Scientist: The surface this minibinder covers is a face of beta strands and their adjoining loops, on an ATP-binding protein from Actinomycetes.

The target sequence is: MRASAAYDGSESIGEARAVASDFLARVHAESGAAVGPDLGLVLPLVVSELVTNVRKYAPGPYMLELELVHDGLEVSVWDSDPALPAVREHDPTRIGGHGLEIVTAVATSLRMRRESVGKRLTATLPLR

The starting binder, 77 residues long, is: VSRDEFLRQAEVTAKLLRLMLGRRAEPGEFDELDREIMALVEAFERARSDDEREAVGRELERLGRRWTRRRRRRAAR

Predicted complex (target, then binder):
């Protein structure tokens, strides 16, 4: 189960939060009681923090993706930063230092990968 | 790289590039981009080894850099 939305960077964060809310409703409808009670509160905050980070540090188009996986929910944001950094893409301690306090506190993993356009930041949340 | 992951990367690349171009796209640019992306998808489907699949993945990275550079040059004018 996957949902995604692409943004040109002018949209409100509320649009990204709406995608997250709709995705959770689908997860509840299709998977039943497998979802913990806190995810409805946590997921919108994680999405807001990831999108705020992209808007601040990599302005331009970005894409949000939500995917249900075996043991959790993956939240990914792809940015479009044309100046790809020389730093290692798999250094989560550097990512966690960029105003991602909620994500760092709740995610079981947080990783970054350079892509063909920009980079992808992925947080994995427990489904509980 | 798996087939599912390659197709996901190709889709994201196309969507981001369309958004980067969409404000100032020239006629036919979306069709040109779509043709280049589809050519790589077809090459990936024809690949007979993991090495060939990874080579197509590197071509997708090159495509992304080429189109991003093309947009930046136009913006600098």
């Amino acid at each position: 189960m996957r949902a995604s939305a692409a943004y040109d960077g002018s949209e409100s964060i509320g649009e990204a939060r709406a995608v997250a809310s709709d995705f959770l409703a689908r997860v509840h409808a299709e998977s039943g009681a497998a979802v913990g009670p806190d995810l409805g509160l946590v997921l919108p905050l994680v999405v807001s923090e990831l999108v705020t980070n992209v808007r601040k540090y990599a302005p331009g188009p970005y894409m949000l993706e939500l995917e249900l996986v075996h043991d959790g929910l993956e939240v990914s944001v792809w940015d479009s930063d044309p100046a790809l950094p020389a730093v290692r893409e798999h250094d989560p301690t550097r990512i966690g230092g960029h105003g991602l306090e909620i994500v760092t506190a709740v995610a079981t993993s947080l990783r970054m990968r350079r892509e063909s356009v920009g980079k992808r930041l992925t947080a994995t949340l427990p489904l509980r | 790289v798996s087939r599912d992951e390659f197709l996901r990367q190709a889709e994201v690349t196309a969507k981001l590039l369309r958004l980067m171009l969409g404000r100032r796209a020239e006629p036919g640019e979306f069709d040109e981009l779509d043709r280049e992306i589809m050519a790589l998808v077809e090459a990936f489907e024809r690949a007979r080894s993991d090495d060939e699949r990874e080579a197509v993945g590197r071509e997708l990275e090159r495509l992304g850099r080429r189109w991003t550079r093309r947009r930046r040059r136009r913006a600098a004018r």

How do they meet?

Colleague: All structures and binding outcomes here are computed predictions, and none comes from an assay. The binder's first helix lays V12, L16, L17, L19 and M20 across a largely nonpolar patch that includes target A6, P61, M63, W78 and V117. Binder E5 forms salt bridges with target R113 and R120, and binder R8 with target E65 and E67. The third helix rests against target S116.

Scientist: Binder L19, in the first helix, sits against target A6, Y7, D8 and P61. Is L19→S an upgrade over the starting design?

Colleague: No, it's a predicted downgrade. The binder no longer has a reliable placement, so its new contacts are unknown. Serine probably leaves much of that patch uncovered.

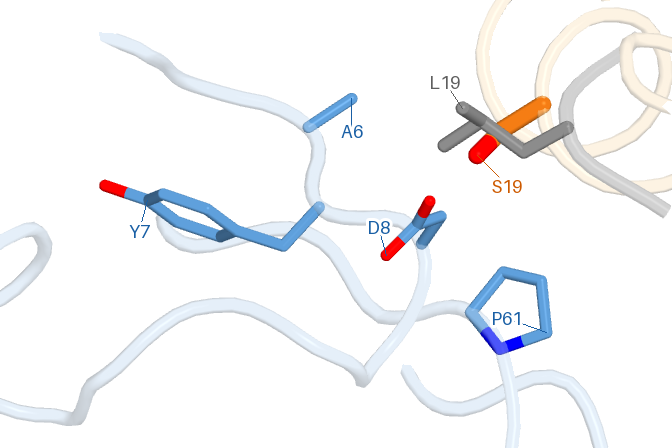
L19→S, with the old side chain in gray, the new one in orange, and target A6, Y7, D8 and P61 in blue. In every panel, a dashed line is a polar contact in that particular model; the description keeps to bonds found in a majority of the models.

Scientist: How does binding shift, if at all, with L16→K? That first-helix leucine contacts target P61, Y62 and V117.

Colleague: Predicted binding hardly shifts. The binder moves, and lysine lies against target M63, W78 and V117, pairing with E115 near the like-charged R120. Binder E5 loses its bridge to target R120, and binder R8 its bridges to target E65 and E67. Gains and losses may cancel.

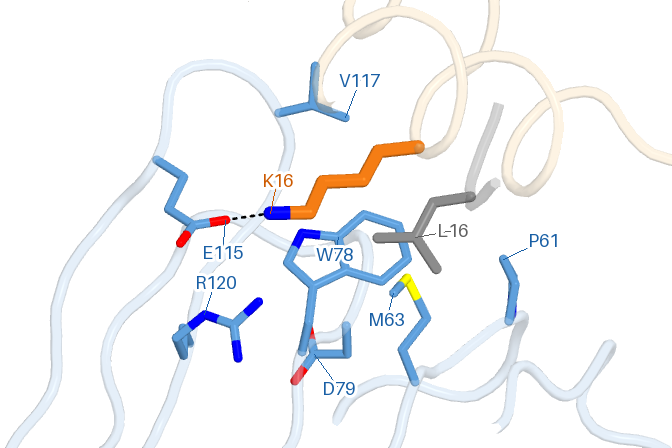
L16→K among target P61, M63, W78, E115, V117 and R120.

Scientist: I only have budget for candidates that improve binding. Does M20→F qualify, where the first helix meets target P61 and S80?

Colleague: It doesn't; predicted binding goes down, and no dependable arrangement emerges. A rigid ring may not fit where flexible methionine does.

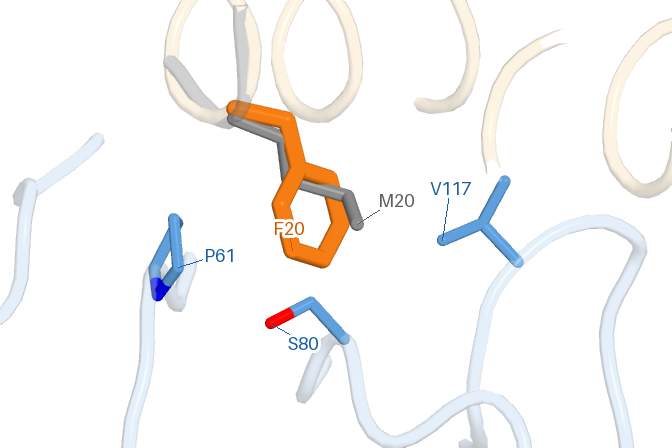
M20→F beside target P61, S80 and V117.

Scientist: Back at the leucine covering target A6, Y7, D8 and P61, is L19→F an upgrade?

Colleague: No, it's a computed downgrade, with the docking uncertain. Phenylalanine is also hydrophobic, which suggests that size or shape matters here too.

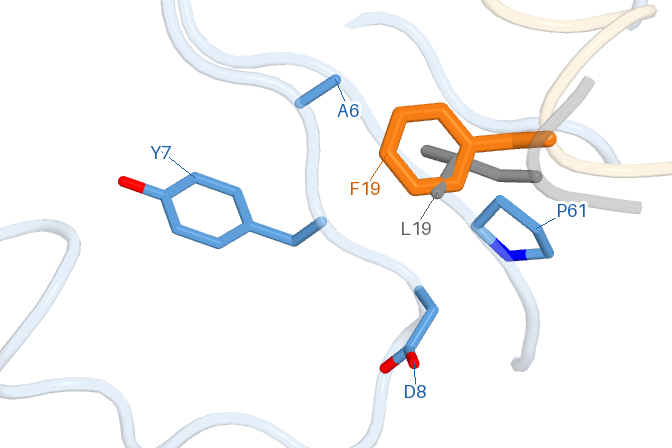
L19→F with target A6, Y7, D8 and P61.

Scientist: Binder G64, in the third helix, just grazes target S116 and V117. Which way, if any, does G64→K move binding?

Colleague: Sharply downward in the prediction, with no trustworthy placement. There may be too little room for a long, charged side chain beside that loop.

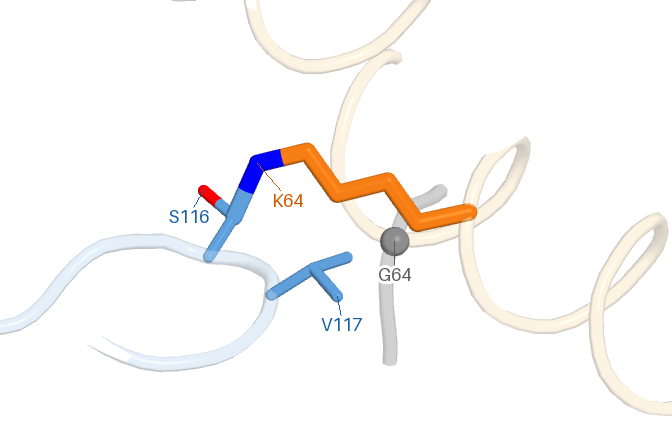
G64→K near target S116 and V117.

Scientist: Does L19→Q earn a place in my budget? It puts an amide where leucine meets target A6, Y7, D8 and P61.

Colleague: It doesn't; modelled binding falls, and the complex is again poorly defined. Glutamine is close to leucine in size, so its polarity is a plausible cause.

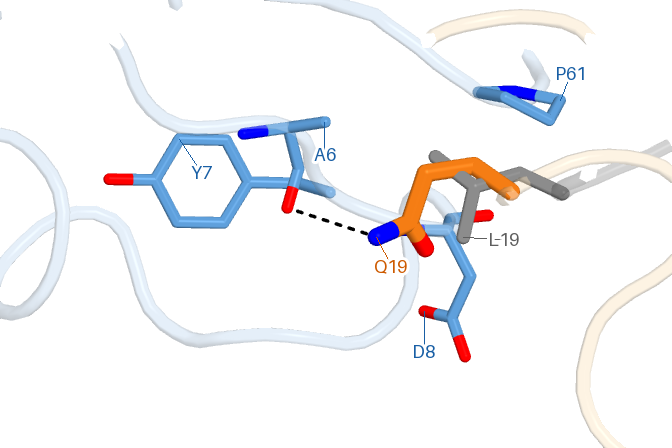
L19→Q beside target A6, Y7, D8 and P61.

Scientist: Binder R72, in the third helix, only brushes target P82. Is R72→Q an upgrade?

Colleague: No, it's a sideways move in the prediction. Glutamine settles against target P82, but that contact apparently adds little.

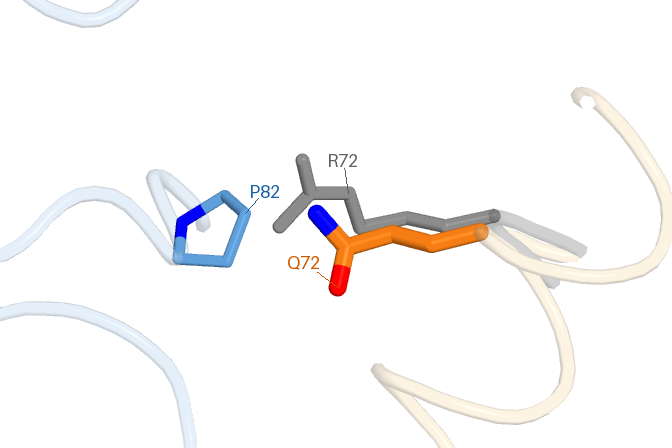
R72→Q next to target P82.

Scientist: Binder Q9, in the first helix, makes marginal contact with target R113, E115 and R120. Does binding shift with Q9→M?

Colleague: It isn't predicted to. Methionine finds no lasting partner, although binder R72 gains a salt bridge to target D81. A nonpolar side chain probably offers those charged neighbors little.

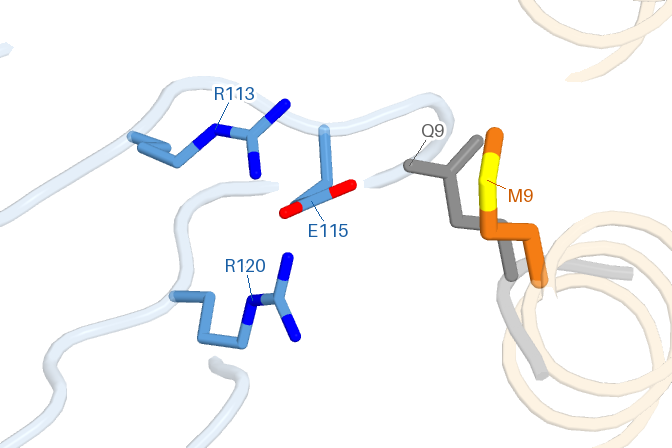
Q9→M near target R113, E115 and R120.

Scientist: Does Q9→Y qualify for the budget, at that same spot on the fringe of target R113, E115 and R120?

Colleague: It doesn't; computed binding drops, with no convincing bound arrangement. The ring may be awkward to accommodate there.

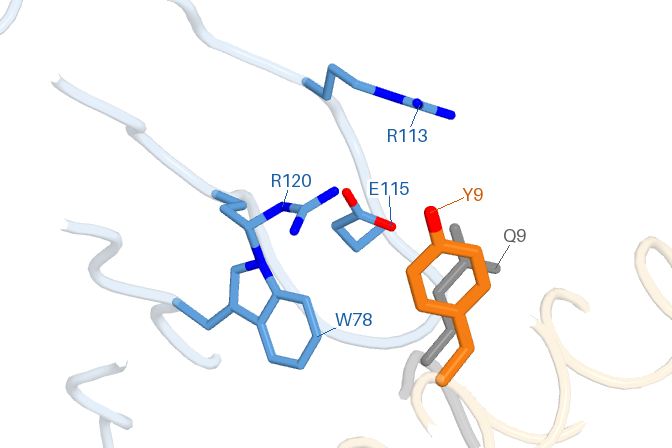
Q9→Y with target W78, R113, E115 and R120.

Scientist: R72→E reverses the charge of the residue skimming target P82. Is that an upgrade?

Colleague: No, it's predicted to be a sideways move. Glutamate makes no stable target contact, and charge seems to matter little here. The starting design remains the current lead.

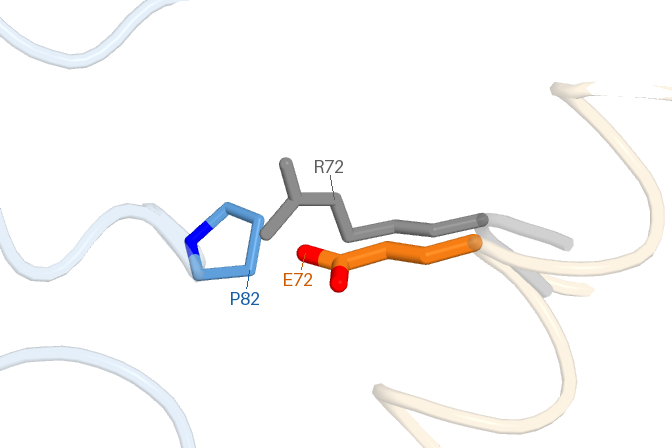
R72→E near target P82.

Scientist: Binder V12, in the first helix, rests on target M63 and W78. Can you tell me how binding shifts with V12→A?

Colleague: It shifts far upward in the prediction, and this candidate becomes the current lead. Alanine keeps both contacts. Binder Q9 now reaches target W78 and binder K15 reaches target A6, though binder E5 comes near the like-charged target E115. The smaller side chain probably lets the helix seat more closely, and alanine also favors a helix more than valine does.

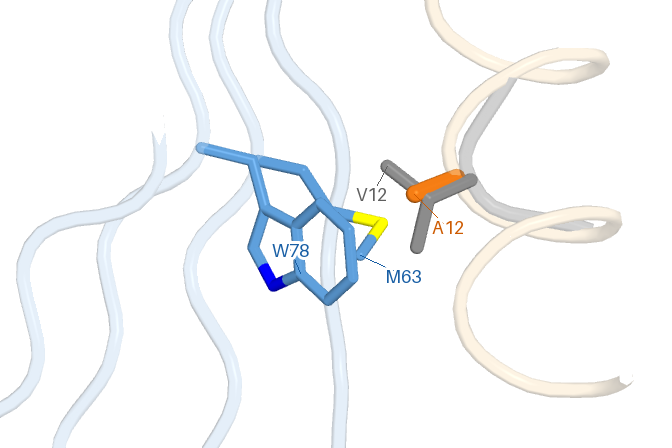
V12→A against target M63 and W78.

Scientist: Binder R71, in the third helix, has no consistent contact with the target. Added to the current lead, does R71→A make my budget?

Colleague: It does; predicted binding goes up, so the current lead is now V12→A/R71→A. Alanine has no consistent contact either, while binder D4 gains a salt bridge to target R2. The local contacts don't explain the improvement. Less repulsion within this arginine-rich stretch of the binder is one possibility.

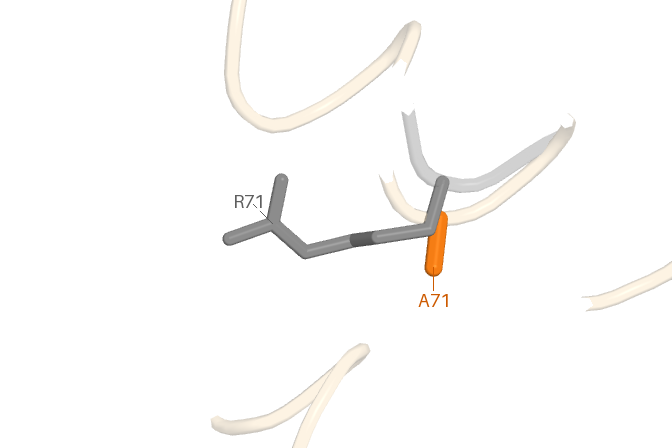
R71→A, with no target residue close enough to be drawn.

Scientist: Is L16→R an upgrade over the current lead? The leucine still lies against target P61, Y62 and V117.

Colleague: No, it's a large predicted downgrade. Arginine contacts target M63, W78 and V117 and bridges to E65 and E115, but sits near R120, and binder D4 loses its bridge to target R2. Burying a charge and leaving target P61 and Y62 probably cost more than the bridges repay. Lysine broke even in the starting design, so the balance may depend on the side chain or on how the helix sits.

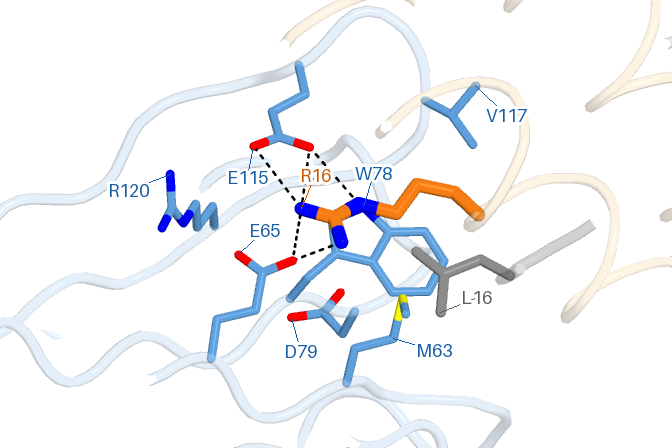
L16→R among target M63, E65, W78, E115, V117 and R120.

Scientist: In the current lead, binder R72 forms a salt bridge with target D81 and leans on P82. What shift, if any, comes with R72→K?

Colleague: Essentially none is predicted. Lysine loses the bridge and only skims target P82, suggesting that these contacts contribute little.

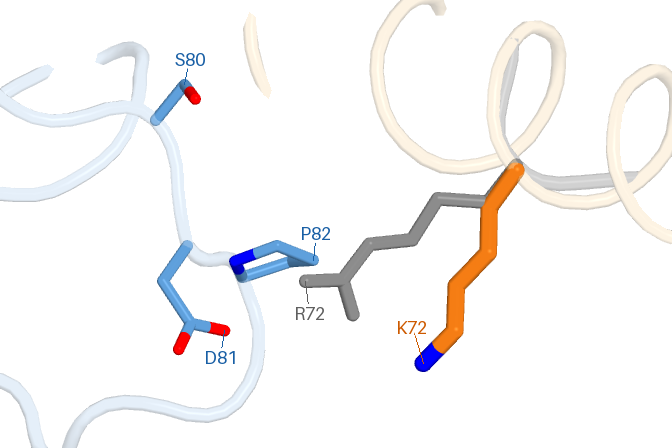
R72→K beside target S80, D81 and P82.

Scientist: Binder Q9 now rests on target W78. Does Q9→Y qualify in this setting?

Colleague: It doesn't; modelled binding goes down. Tyrosine contacts target W78, E115 and S116, hydrogen bonding to E115 and the S116 backbone. Binder T13 and L16 gain packing too, but binder D4 loses its bridge to target R2. The ring may nudge the helix out of position, though the contacts alone don't account for the decline.

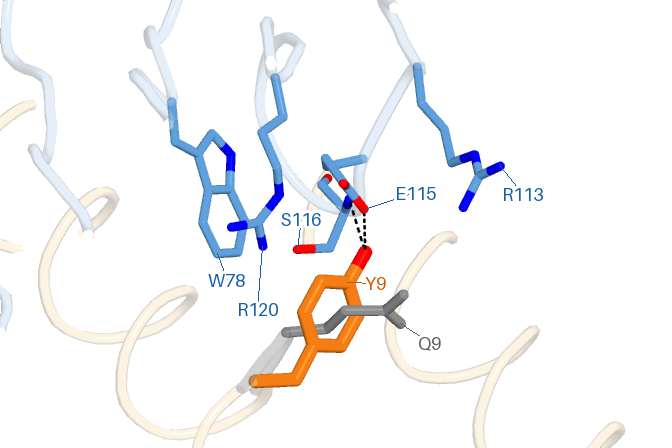
Q9→Y among target W78, R113, E115, S116 and R120.

Scientist: Binder E5, early in the first helix, bridges to target R113 and R120 while lying near E115. Is E5→W an upgrade?

Colleague: No, it's a steep downgrade in predicted binding. Tryptophan scarcely reaches target R113, and the glutamate's bridges are gone. Binder R8 also loses target E65, and binder K15 loses target A6. Extra packing of binder L16 on target M63 and W78 apparently can't replace that charge pairing.

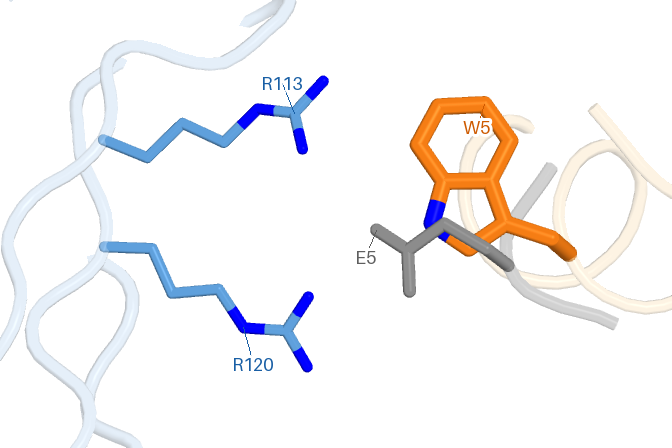
E5→W near target R113 and R120.

Scientist: How does binding respond to Q9→R, replacing the glutamine that rests on target W78?

Colleague: It shifts upward in the prediction, and the mutation joins the current lead. Arginine keeps the contact with target W78 and adds a salt bridge to E115, despite the nearby positive charges of R113 and R120. Its flexible stem probably lies along the ring while its tip reaches the glutamate, a charge pairing that glutamine, methionine and tyrosine can't provide.

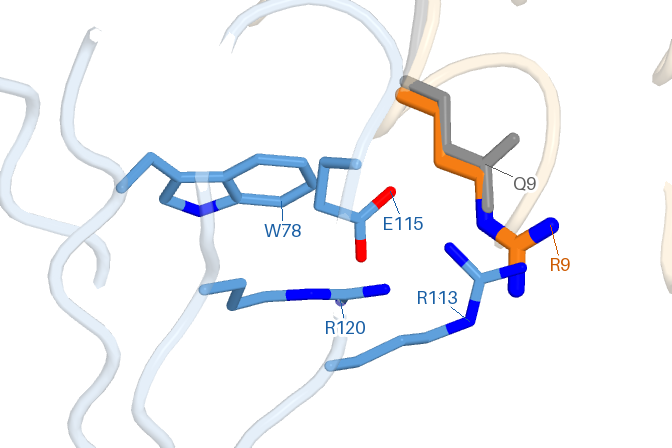
Q9→R with target W78, R113, E115 and R120.

Scientist: L19→I swaps in an isomer of the leucine on target A6, Y7, D8 and P61. Does it qualify for my budget?

Colleague: It doesn't; expected binding goes down. Isoleucine touches the same residues, but binder M20 loses contact with target S80. Branching closer to the backbone may disturb the local fit. With serine, phenylalanine and glutamine also faring worse, this spot seems to prefer both leucine's shape and its nonpolar character.

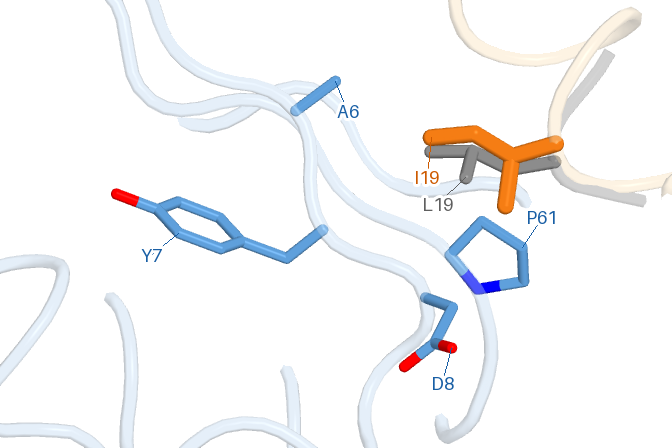
L19→I against target A6, Y7, D8 and P61.

Scientist: Which candidate is best overall?

Colleague: It's V12→A/R71→A/Q9→R, predicted to bind far better than the starting design, with a confidently modelled interface.

Its sequence is: VSRDEFLRRAEATAKLLRLMLGRRAEPGEFDELDREIMALVEAFERARSDDEREAVGRELERLGRRWTRRARRRAAR

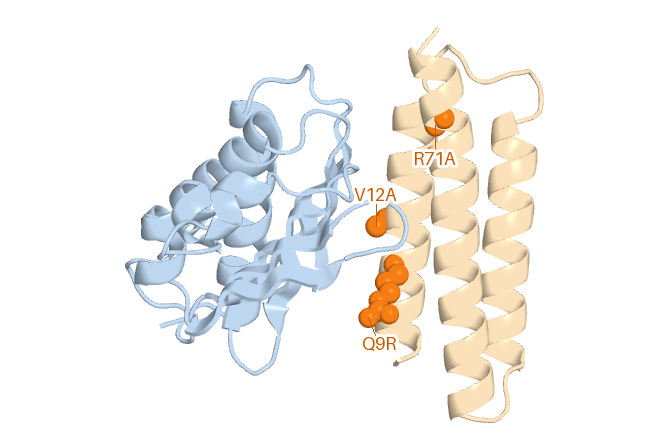
The whole final complex, with the target in pale blue, the binder in pale orange, and side chains that differ from the start as orange spheres.

Scientist: So what does this target want from a binder?

Colleague: The predictions favor a helix with a close-fitting nonpolar face. That means a small alanine at binder position 12 over target M63 and W78, leucine at 16 against target P61, Y62, W78 and V117, leucine at 19 on target A6, Y7, D8 and P61, and flexible methionine at 20 by target P61 and S80.

Beside that face, they favor matched charges: glutamate at binder position 5 for target R120, and arginine at 9 for target E115. Binder D4 also pairs with target R2, and binder R8 with target E65, E67 and E74, although no candidate mutates either. In the third helix, alanine is preferred to arginine at 71, while 72 tolerates positive, neutral or negative side chains.

The predictions argue against aromatic rings at binder positions 5, 9, 19 and 20, arginine at 16, lysine in place of glycine at 64, and polar or beta-branched residues at 19. They appear to reward a well-seated helix more than the extra contacts of a bulky side chain.